Reshaping a minibinder for a PTS EIIB protein

The starting design is a helical minibinder of 66 residues that lies against a PTS EIIB type-3 domain-containing protein from Lactobacillaceae. All structures here, and every rise or fall in binding, are computed and have not been checked by measurement.

Target sequence: MTKVLIVCGSGISSQLLKESAMRSTEAYHTDITFESTSFLNAPQEMDDSDLVLVAPQVSYHYEQLTAAHDRVEQIPDDIYAWLNGESLVKFTMRELDKNKVNE

Starting binder: NPSDLDSPAGQARARRRMLRFLAEIDSNPAGVLVAPELLEAITRATTTREHLAVIRRMKAKHKALQ

Predicted complex (target, then binder):
């Protein structure tokens, strides 16, 4: 089970995106699960996550998060703005494939 | 103007409006918690027009609770 953490300001908007994405993961029968959190709580959950996705509203904290985890990516504005869960799942699979083989 | 919404510039404006609204939700979650059916509707929406229509309904409900 691949764990993906979505980070936003307070954990509320990321919860909405998580729920949209989980409907798509269920439909695609993928082994990805999403969790949502606030920026303040992210350090407590990042170590257990395979990938950390950062909401546009907290992108100014991106560098701080990359210091604490080796797999941090920013979520495209179009995916986050429209809470597009299907696009998030596809984006996530592409990012995971980039790290699939490190030789 | 509906035709303006379909243009790249109109889409960019709508995207910024939506991102601002999501930031507002994070700052004041009470409005989100009181309308679970609207939360469900926004997660199922697939077009910009559908998303904006749901956001307008959520904003109206949030204002009514103040």
């Amino acid at each position: 089970m691949t764990k993906v953490l979505i980070v936003c300001g307070s954990g509320i908007s990321s919860q909405l995106l998580k729920e949209s994405a989980m409907r798509s993961t269920e439909a695609y029968h993928t082994d990805i699960t999403f969790e949502s959190t606030s920026f303040l709580n992210a350090p407590q959950e990042m170590d257990d996550s395979d990938l950390v996705l950062v909401a546009p509203q907290v992108s100014y904290h991106y560098e701080q998060l990359t210091a604490a985890h080796d797999r941090v990516e920013q979520i495209p504005d179009d995916i986050y703005a429209w809470l597009n869960g299907e696009s998030l799942v596809k984006f996530t699979m592409r990012e995971l494939d980039k790290n699939k083989v490190n030789e | 103007n509906p035709s303006d919404l379909d243009s790249p510039a109109g889409q960019a404006r709508a995207r910024r409006r939506m991102l601002r609204f999501l930031a507002e939700i994070d700052s004041n979650p009470a409005g989100v918690l009181v309308a679970p059916e609207l939360l469900e509707a926004i997660t199922r929406a697939t077009t910009t027009r559908e998303h904006l229509a749901v956001i307008r309904r959520m904003k109206a409900k949030h204002k009514a609770l103040q």

Along the binder's second helix, Ala14, Arg15, Met18, Leu19 and Leu22 cover the target's stretch from Asp77 to Leu83, while Asp26 hydrogen-bonds to the target's Gly9 to Ser13 region, where a loop enters a helix. The third helix reaches target Leu16, Ser20 and Arg23, and the fourth rests on target Trp82. Every mutation below is in the binder.

Problem: Do alanine 14 to isoleucine and leucine 39 to isoleucine improve recognition of the target?

Solution: No; predicted recognition is about the same, so the starting design stays. Position 14 still meets target Trp82, while position 39 shifts from target Leu16 to Glu19. These hydrophobic swaps appear tolerated.

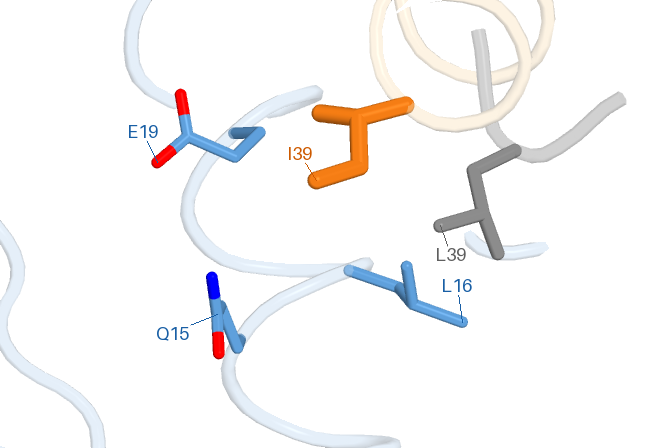
Leucine 39 to isoleucine, with the old side chain gray, the new one orange, and target Gln15, Leu16 and Glu19 blue. Only one of the repeated predictions is pictured each time, with dashes for its possible hydrogen bonds; a bond that most other predictions lack is treated as absent in the text.

Problem: With aspartate 26 to alanine and leucine 39 to glutamate, is binding tighter or looser?

Solution: Looser, by prediction, and the pair is dropped. No reliable bound arrangement emerges. Alanine cannot make aspartate's side-chain hydrogen bonds, and glutamate brings charge beside target Leu16, so either could be responsible.

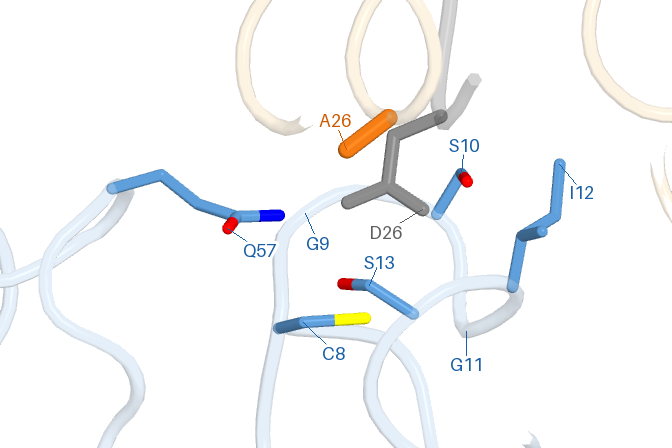
Aspartate 26 to alanine, with target Cys8 through Ser13 and Gln57.

Problem: Given serine 27 to arginine, threonine 43 to aspartate and histidine 51 to arginine, would the binder hold more firmly?

Solution: Yes, a firmer hold is predicted, and this becomes the best design so far. Asp43 replaces threonine's hydrogen bonds to target Arg23 with a salt bridge and hydrogen-bonds to target Ser20. Arg51 lies against target Trp82 without histidine's bond to its backbone, and Arg27 makes no lasting contact. The credit cannot be divided.

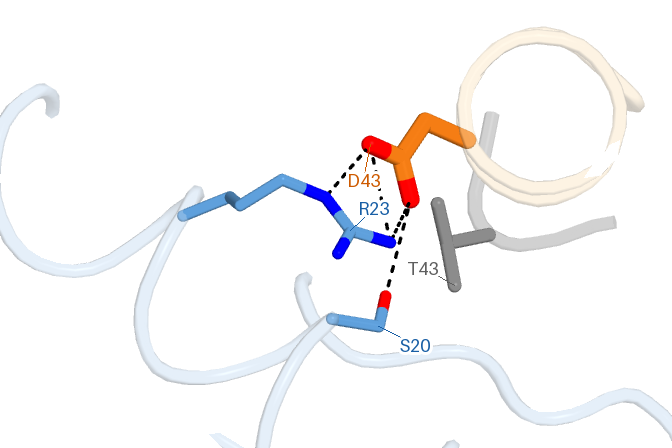
Threonine 43 to aspartate near target Ser20 and Arg23, with the old binder overlaid on the new pose.

Problem: Do leucine 22 to phenylalanine and aspartate 26 to leucine improve recognition?

Solution: No, predicted recognition worsens greatly, and neither is kept. Leu22 touches target Ser13, Tyr80, Ala81 and Leu83 beforehand, but the variant cannot be placed reliably. A likely cause is that leucine cannot replace Asp26's hydrogen bonds to target Ile12 and Ser13.

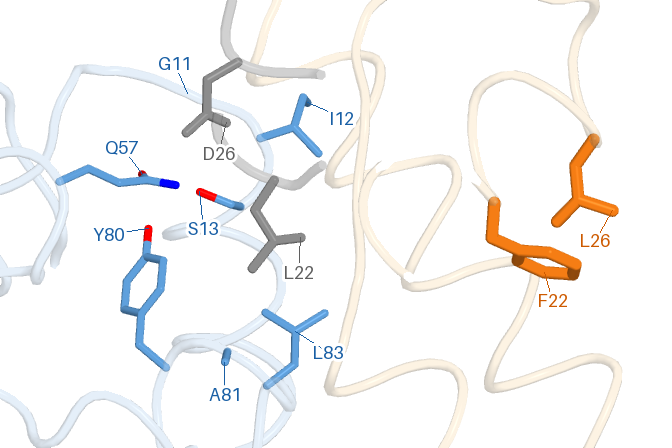
Aspartate 26 to leucine and leucine 22 to phenylalanine, overlaid on the earlier pose near target Ile12, Ser13 and Tyr80.

Problem: Do aspartate 4 to glutamate and lysine 63 to arginine tighten or loosen binding?

Solution: Neither; the variant is expected to bind about as well and is not adopted. Both mutations preserve charge, and neither position steadily touches the target before or after.

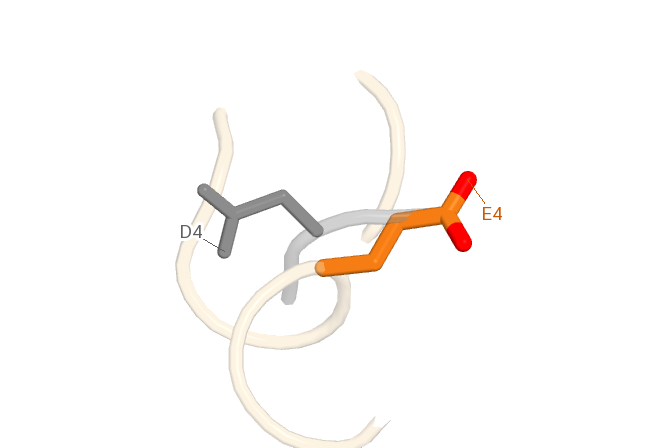
Aspartate 4 to glutamate, with no target residue near enough to draw.

Problem: Would leucine 22 to valine and isoleucine 42 to histidine give a firmer hold?

Solution: No, the predicted hold is far weaker, and both are discarded. The model finds no convincing placement. Valine may fall short of target Tyr80 and its neighbours, while histidine puts a polar ring where isoleucine meets target Leu83.

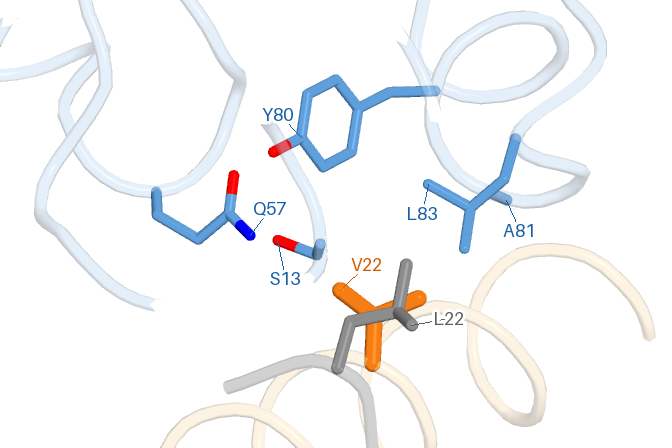
Leucine 22 to valine, with target Ser13, Tyr80, Ala81 and Leu83.

Problem: Does recognition improve with leucine 19 to tyrosine and arginine 51 to valine?

Solution: No, computed recognition falls sharply, and the pair is set aside. How this variant sits is uncertain. Tyrosine may crowd leucine's place against target Asp77, Tyr80 and Ala81, and valine may be too short to cover target Trp82.

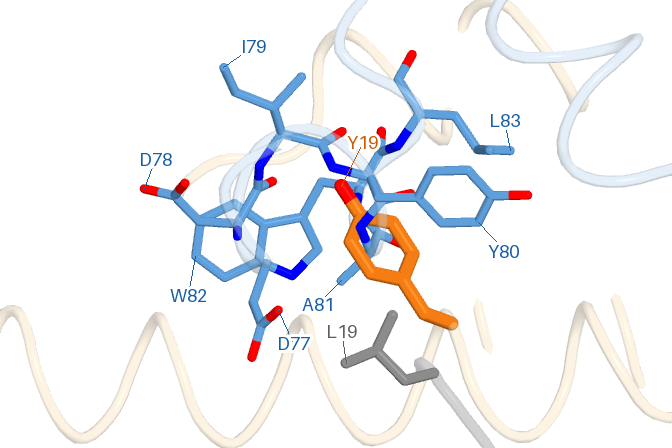
Leucine 19 to tyrosine, overlaid on the earlier pose beside target Asp77 through Leu83.

Problem: With alanine 23 to serine and aspartate 43 to threonine, is binding tighter or looser?

Solution: Tighter, the prediction says, and both carry forward. Ser23 grazes target Gln57, where alanine has no steady contact. Thr43 gives up the salt bridge to target Arg23 and only brushes Ser20, Trp82 and Leu83, so that bridge seems dispensable. Elsewhere, binder Arg15 regains a salt bridge to target Asp78, and binder Asp26 regains hydrogen bonds to target Ser10.

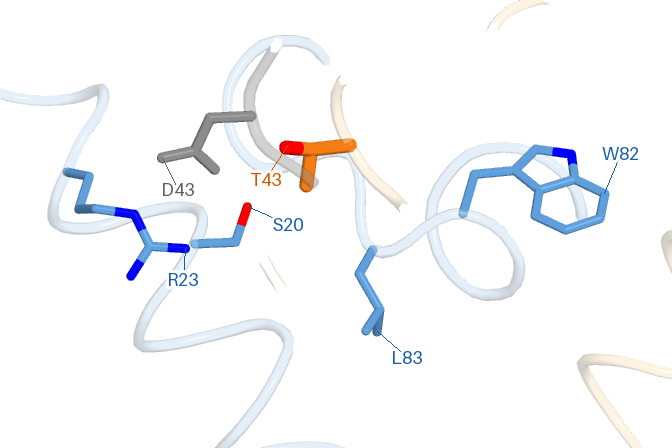
Aspartate 43 to threonine, with target Ser20, Arg23, Trp82 and Leu83.

Problem: Would the binder grip more firmly with alanine 14 to valine and arginine 51 to serine?

Solution: No, much less firmly in the model, so neither stays. Both positions still touch target Trp82, but binder Ile42 and Ile55 lose contact with it. The long arginine may help organize the packing around this ring.

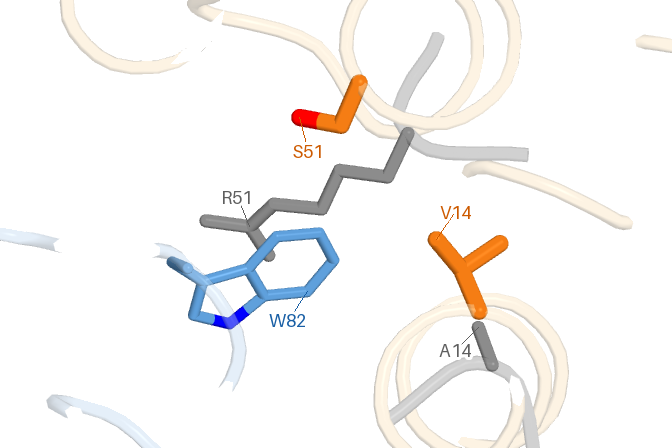
Alanine 14 to valine and arginine 51 to serine, with target Trp82.

Problem: Do glutamine 11 to lysine, leucine 39 to phenylalanine and arginine 44 to serine improve recognition?

Solution: Yes, predicted recognition improves greatly, and all three join the best design so far. Whereas Leu39 at this stage touches target Leu83, Phe39 spreads across target Leu16, Glu19, Ser20 and Arg23, and binder Glu40 gains a salt bridge to Arg23. Positions 11 and 44 make no stable contact in either form. The broad ring is a plausible cause, though removing a positive charge near target Arg23 may also help.

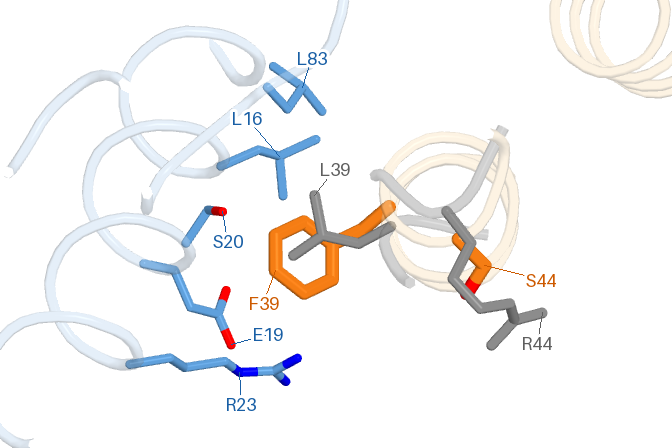
Leucine 39 to phenylalanine and arginine 44 to serine, with target Leu16, Glu19, Ser20 and Arg23.

Problem: Do leucine 19 to isoleucine, leucine 22 to asparagine and isoleucine 42 to tryptophan tighten or loosen binding?

Solution: They loosen predicted binding severely and are dropped. No dependable complex is found. The original residues cover target Tyr80 through Leu83, a hydrophobic fit that altered branching, polarity or bulk could each spoil.

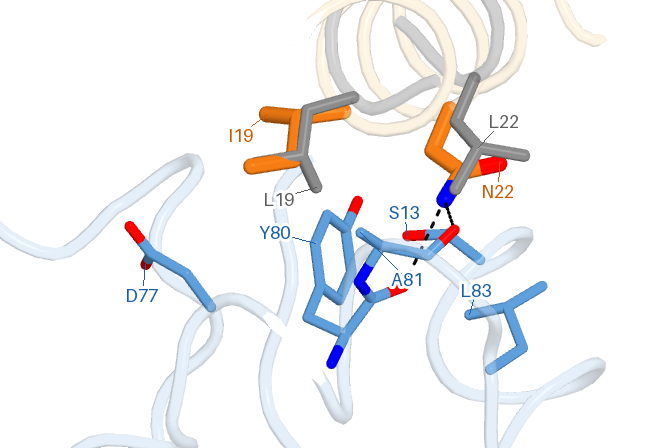
Leucine 22 to asparagine and leucine 19 to isoleucine, with target Ser13, Asp77, Tyr80 and Ala81.

Problem: Given arginine 15 to isoleucine and serine 23 to leucine, would the hold be firmer?

Solution: Yes, it is modelled as firmer, and both are kept. Ile15 forfeits the salt bridge to target Asp78 but still touches Asp77 and Asp78 and adds Ala81 and Trp82. Leu23 settles against target Gln57, which serine only skims. The added packing seems to outweigh the lost charge pair.

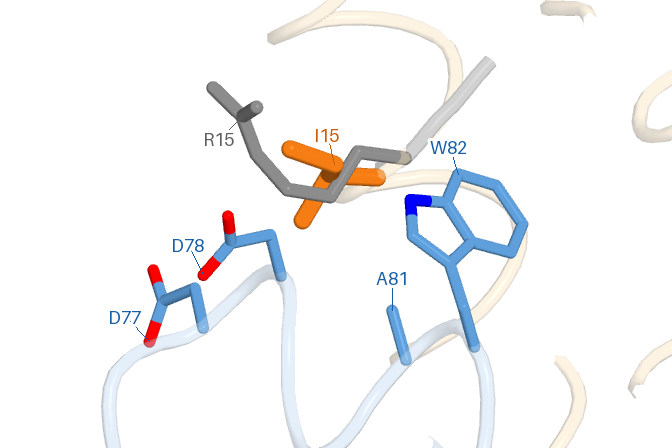
Arginine 15 to isoleucine, with target Asp77, Asp78, Ala81 and Trp82.

Problem: Is recognition improved by isoleucine 25 to leucine and isoleucine 42 to methionine?

Solution: No, it is predicted to be far worse, and the isoleucines stay. Leu25 still meets target Ile12, while Met42 keeps target Trp82 but loses Leu83. That modest difference does not fully explain so large a drop.

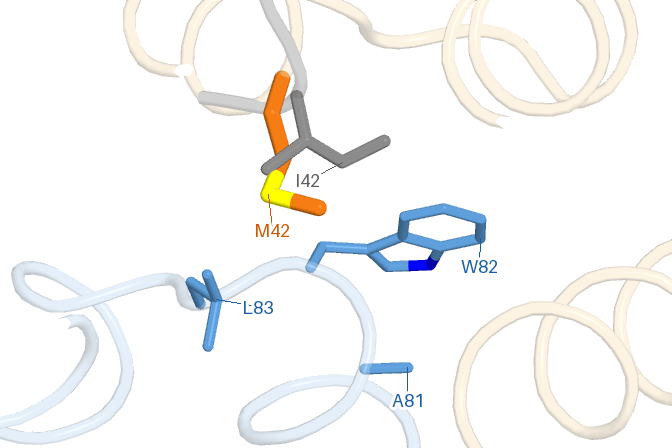
Isoleucine 42 to methionine, with target Ala81, Trp82 and Leu83.

Problem: With aspartate 4 to glutamate, isoleucine 15 to arginine and leucine 23 to aspartate, is binding tighter or looser?

Solution: Far looser, by prediction, and none is retained. Position 4 stays out of contact, and Arg15 restores the bridge to target Asp78. Asp23 still touches target Gln57, but binder Asp26 shifts a hydrogen bond from the backbone of target Ile12 to that of Gly9. A new negative charge so near Asp26 may be the trouble.

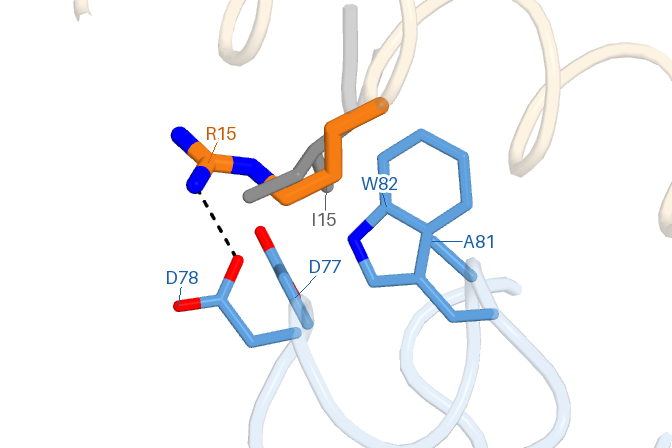
Isoleucine 15 to arginine, with target Asp77, Asp78, Ala81 and Trp82.

Problem: Would phenylalanine 39 to histidine and arginine 51 to asparagine make the grip firmer?

Solution: No, the computed grip is much weaker, and both are rejected. His39 touches target Leu16 and hydrogen-bonds to Arg23, but no longer covers Glu19 and Ser20. Asn51 still reaches target Trp82. Smaller side chains probably bury less surface at both sites.

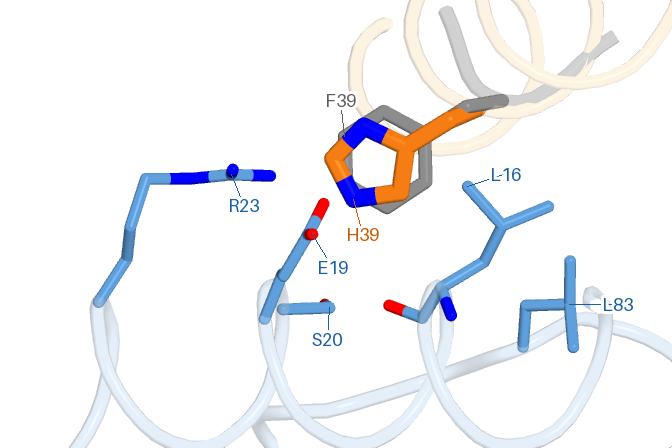
Phenylalanine 39 to histidine, with target Leu16, Glu19, Ser20 and Arg23.

Problem: Do alanine 14 to leucine, alanine 35 to tyrosine and phenylalanine 39 to tyrosine improve recognition?

Solution: No, predicted recognition worsens, and the best design so far stands. Position 14 keeps target Trp82, and Tyr35 reaches target Ile12 as well as Leu16. However, Tyr39 loses target Glu19, binder Glu40 its bridge to target Arg23, and binder Leu23 its contact with target Gln57. Extra bulk may disturb the overall fit.

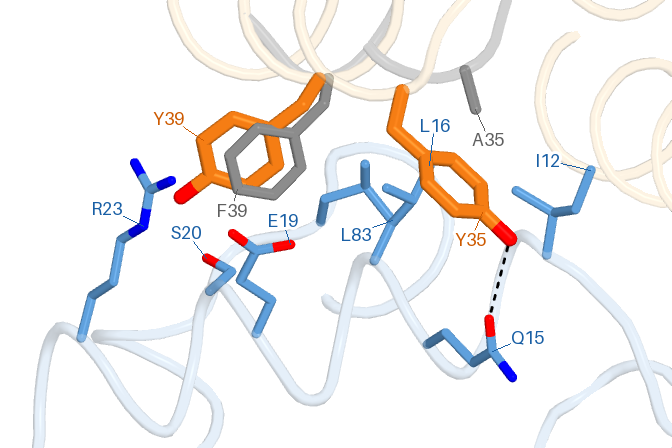
Phenylalanine 39 to tyrosine and alanine 35 to tyrosine, with target Ile12, Leu16, Glu19 and Arg23.

Problem: Do alanine 14 to methionine, aspartate 26 to methionine and phenylalanine 39 to tyrosine tighten or loosen binding?

Solution: Binding is expected to be far looser, and this step is discarded. No trustworthy pose results, as with the earlier replacements of Asp26. Losing its hydrogen bonds to target Ile12 and Ser13 is the likeliest cause, although the other mutations may contribute.

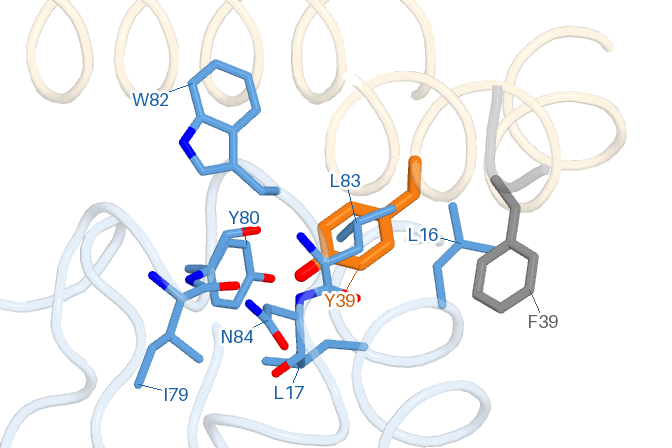
Phenylalanine 39 to tyrosine, overlaid on the earlier pose near target Leu16, Tyr80, Trp82 and Leu83.

Problem: With leucine 22 to phenylalanine, leucine 23 to methionine and phenylalanine 39 to leucine, would the binder hold more firmly?

Solution: No, about as firmly as before in the model, so nothing changes. Phe22 adds target Ala81 and Leu83 to leucine's contacts, Met23 only brushes target Gln57, and Leu39 trades target Ser20 and Arg23 for Leu83. Gains and losses may cancel.

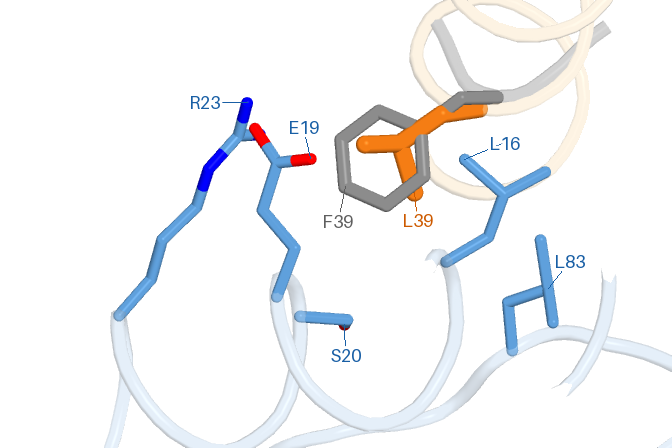
Phenylalanine 39 to leucine, with target Leu16, Glu19, Ser20, Arg23 and Leu83.

The best design overall comes from the step that introduces Ile15 and Leu23, and it also differs from the start by Lys11, Arg27, Phe39, Ser44 and Arg51. It is predicted to bind far better than the starting design, with a confidently modelled interface.

Final binder: NPSDLDSPAGKARAIRRMLRFLLEIDRNPAGVLVAPELFEAITSATTTRERLAVIRRMKAKHKALQ

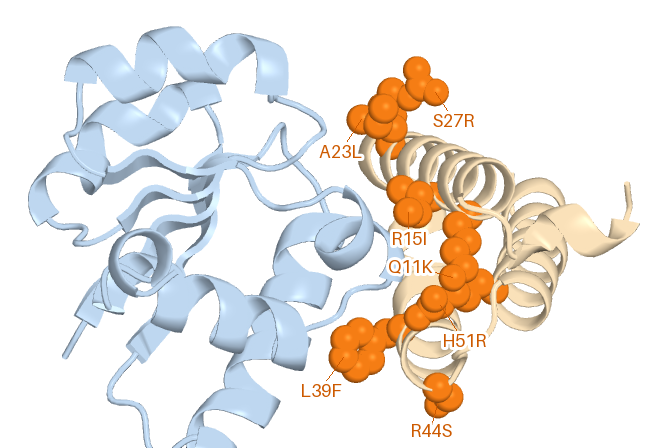
The final complex, with the target pale blue, the binder pale orange and side chains that differ from the start as orange spheres.

What does this target want? Since mutations always come in groups here, the lessons are inferences. The predictions favor aspartate at binder position 26, where its carboxylate can accept backbone hydrogen bonds from target Ile12 and Ser13. They favor a close hydrophobic fit over target Tyr80 through Leu83, supplied by binder Ile15, Met18, Leu19, Leu22 and Ile42, with a long side chain such as Arg51 against target Trp82. Phenylalanine also appears tolerable at binder position 22.

Around that core, the predictions favor binder Leu23 against target Gln57, Ile25 against target Ile12, Phe39 along the target helix from Leu16 to Arg23, and Glu40 paired with that arginine. They disfavor binders that replace Asp26 or Ile42, shrink position 51 to valine, serine or asparagine, put small or polar residues at 22, add negative charge at 23, or make 39 more polar.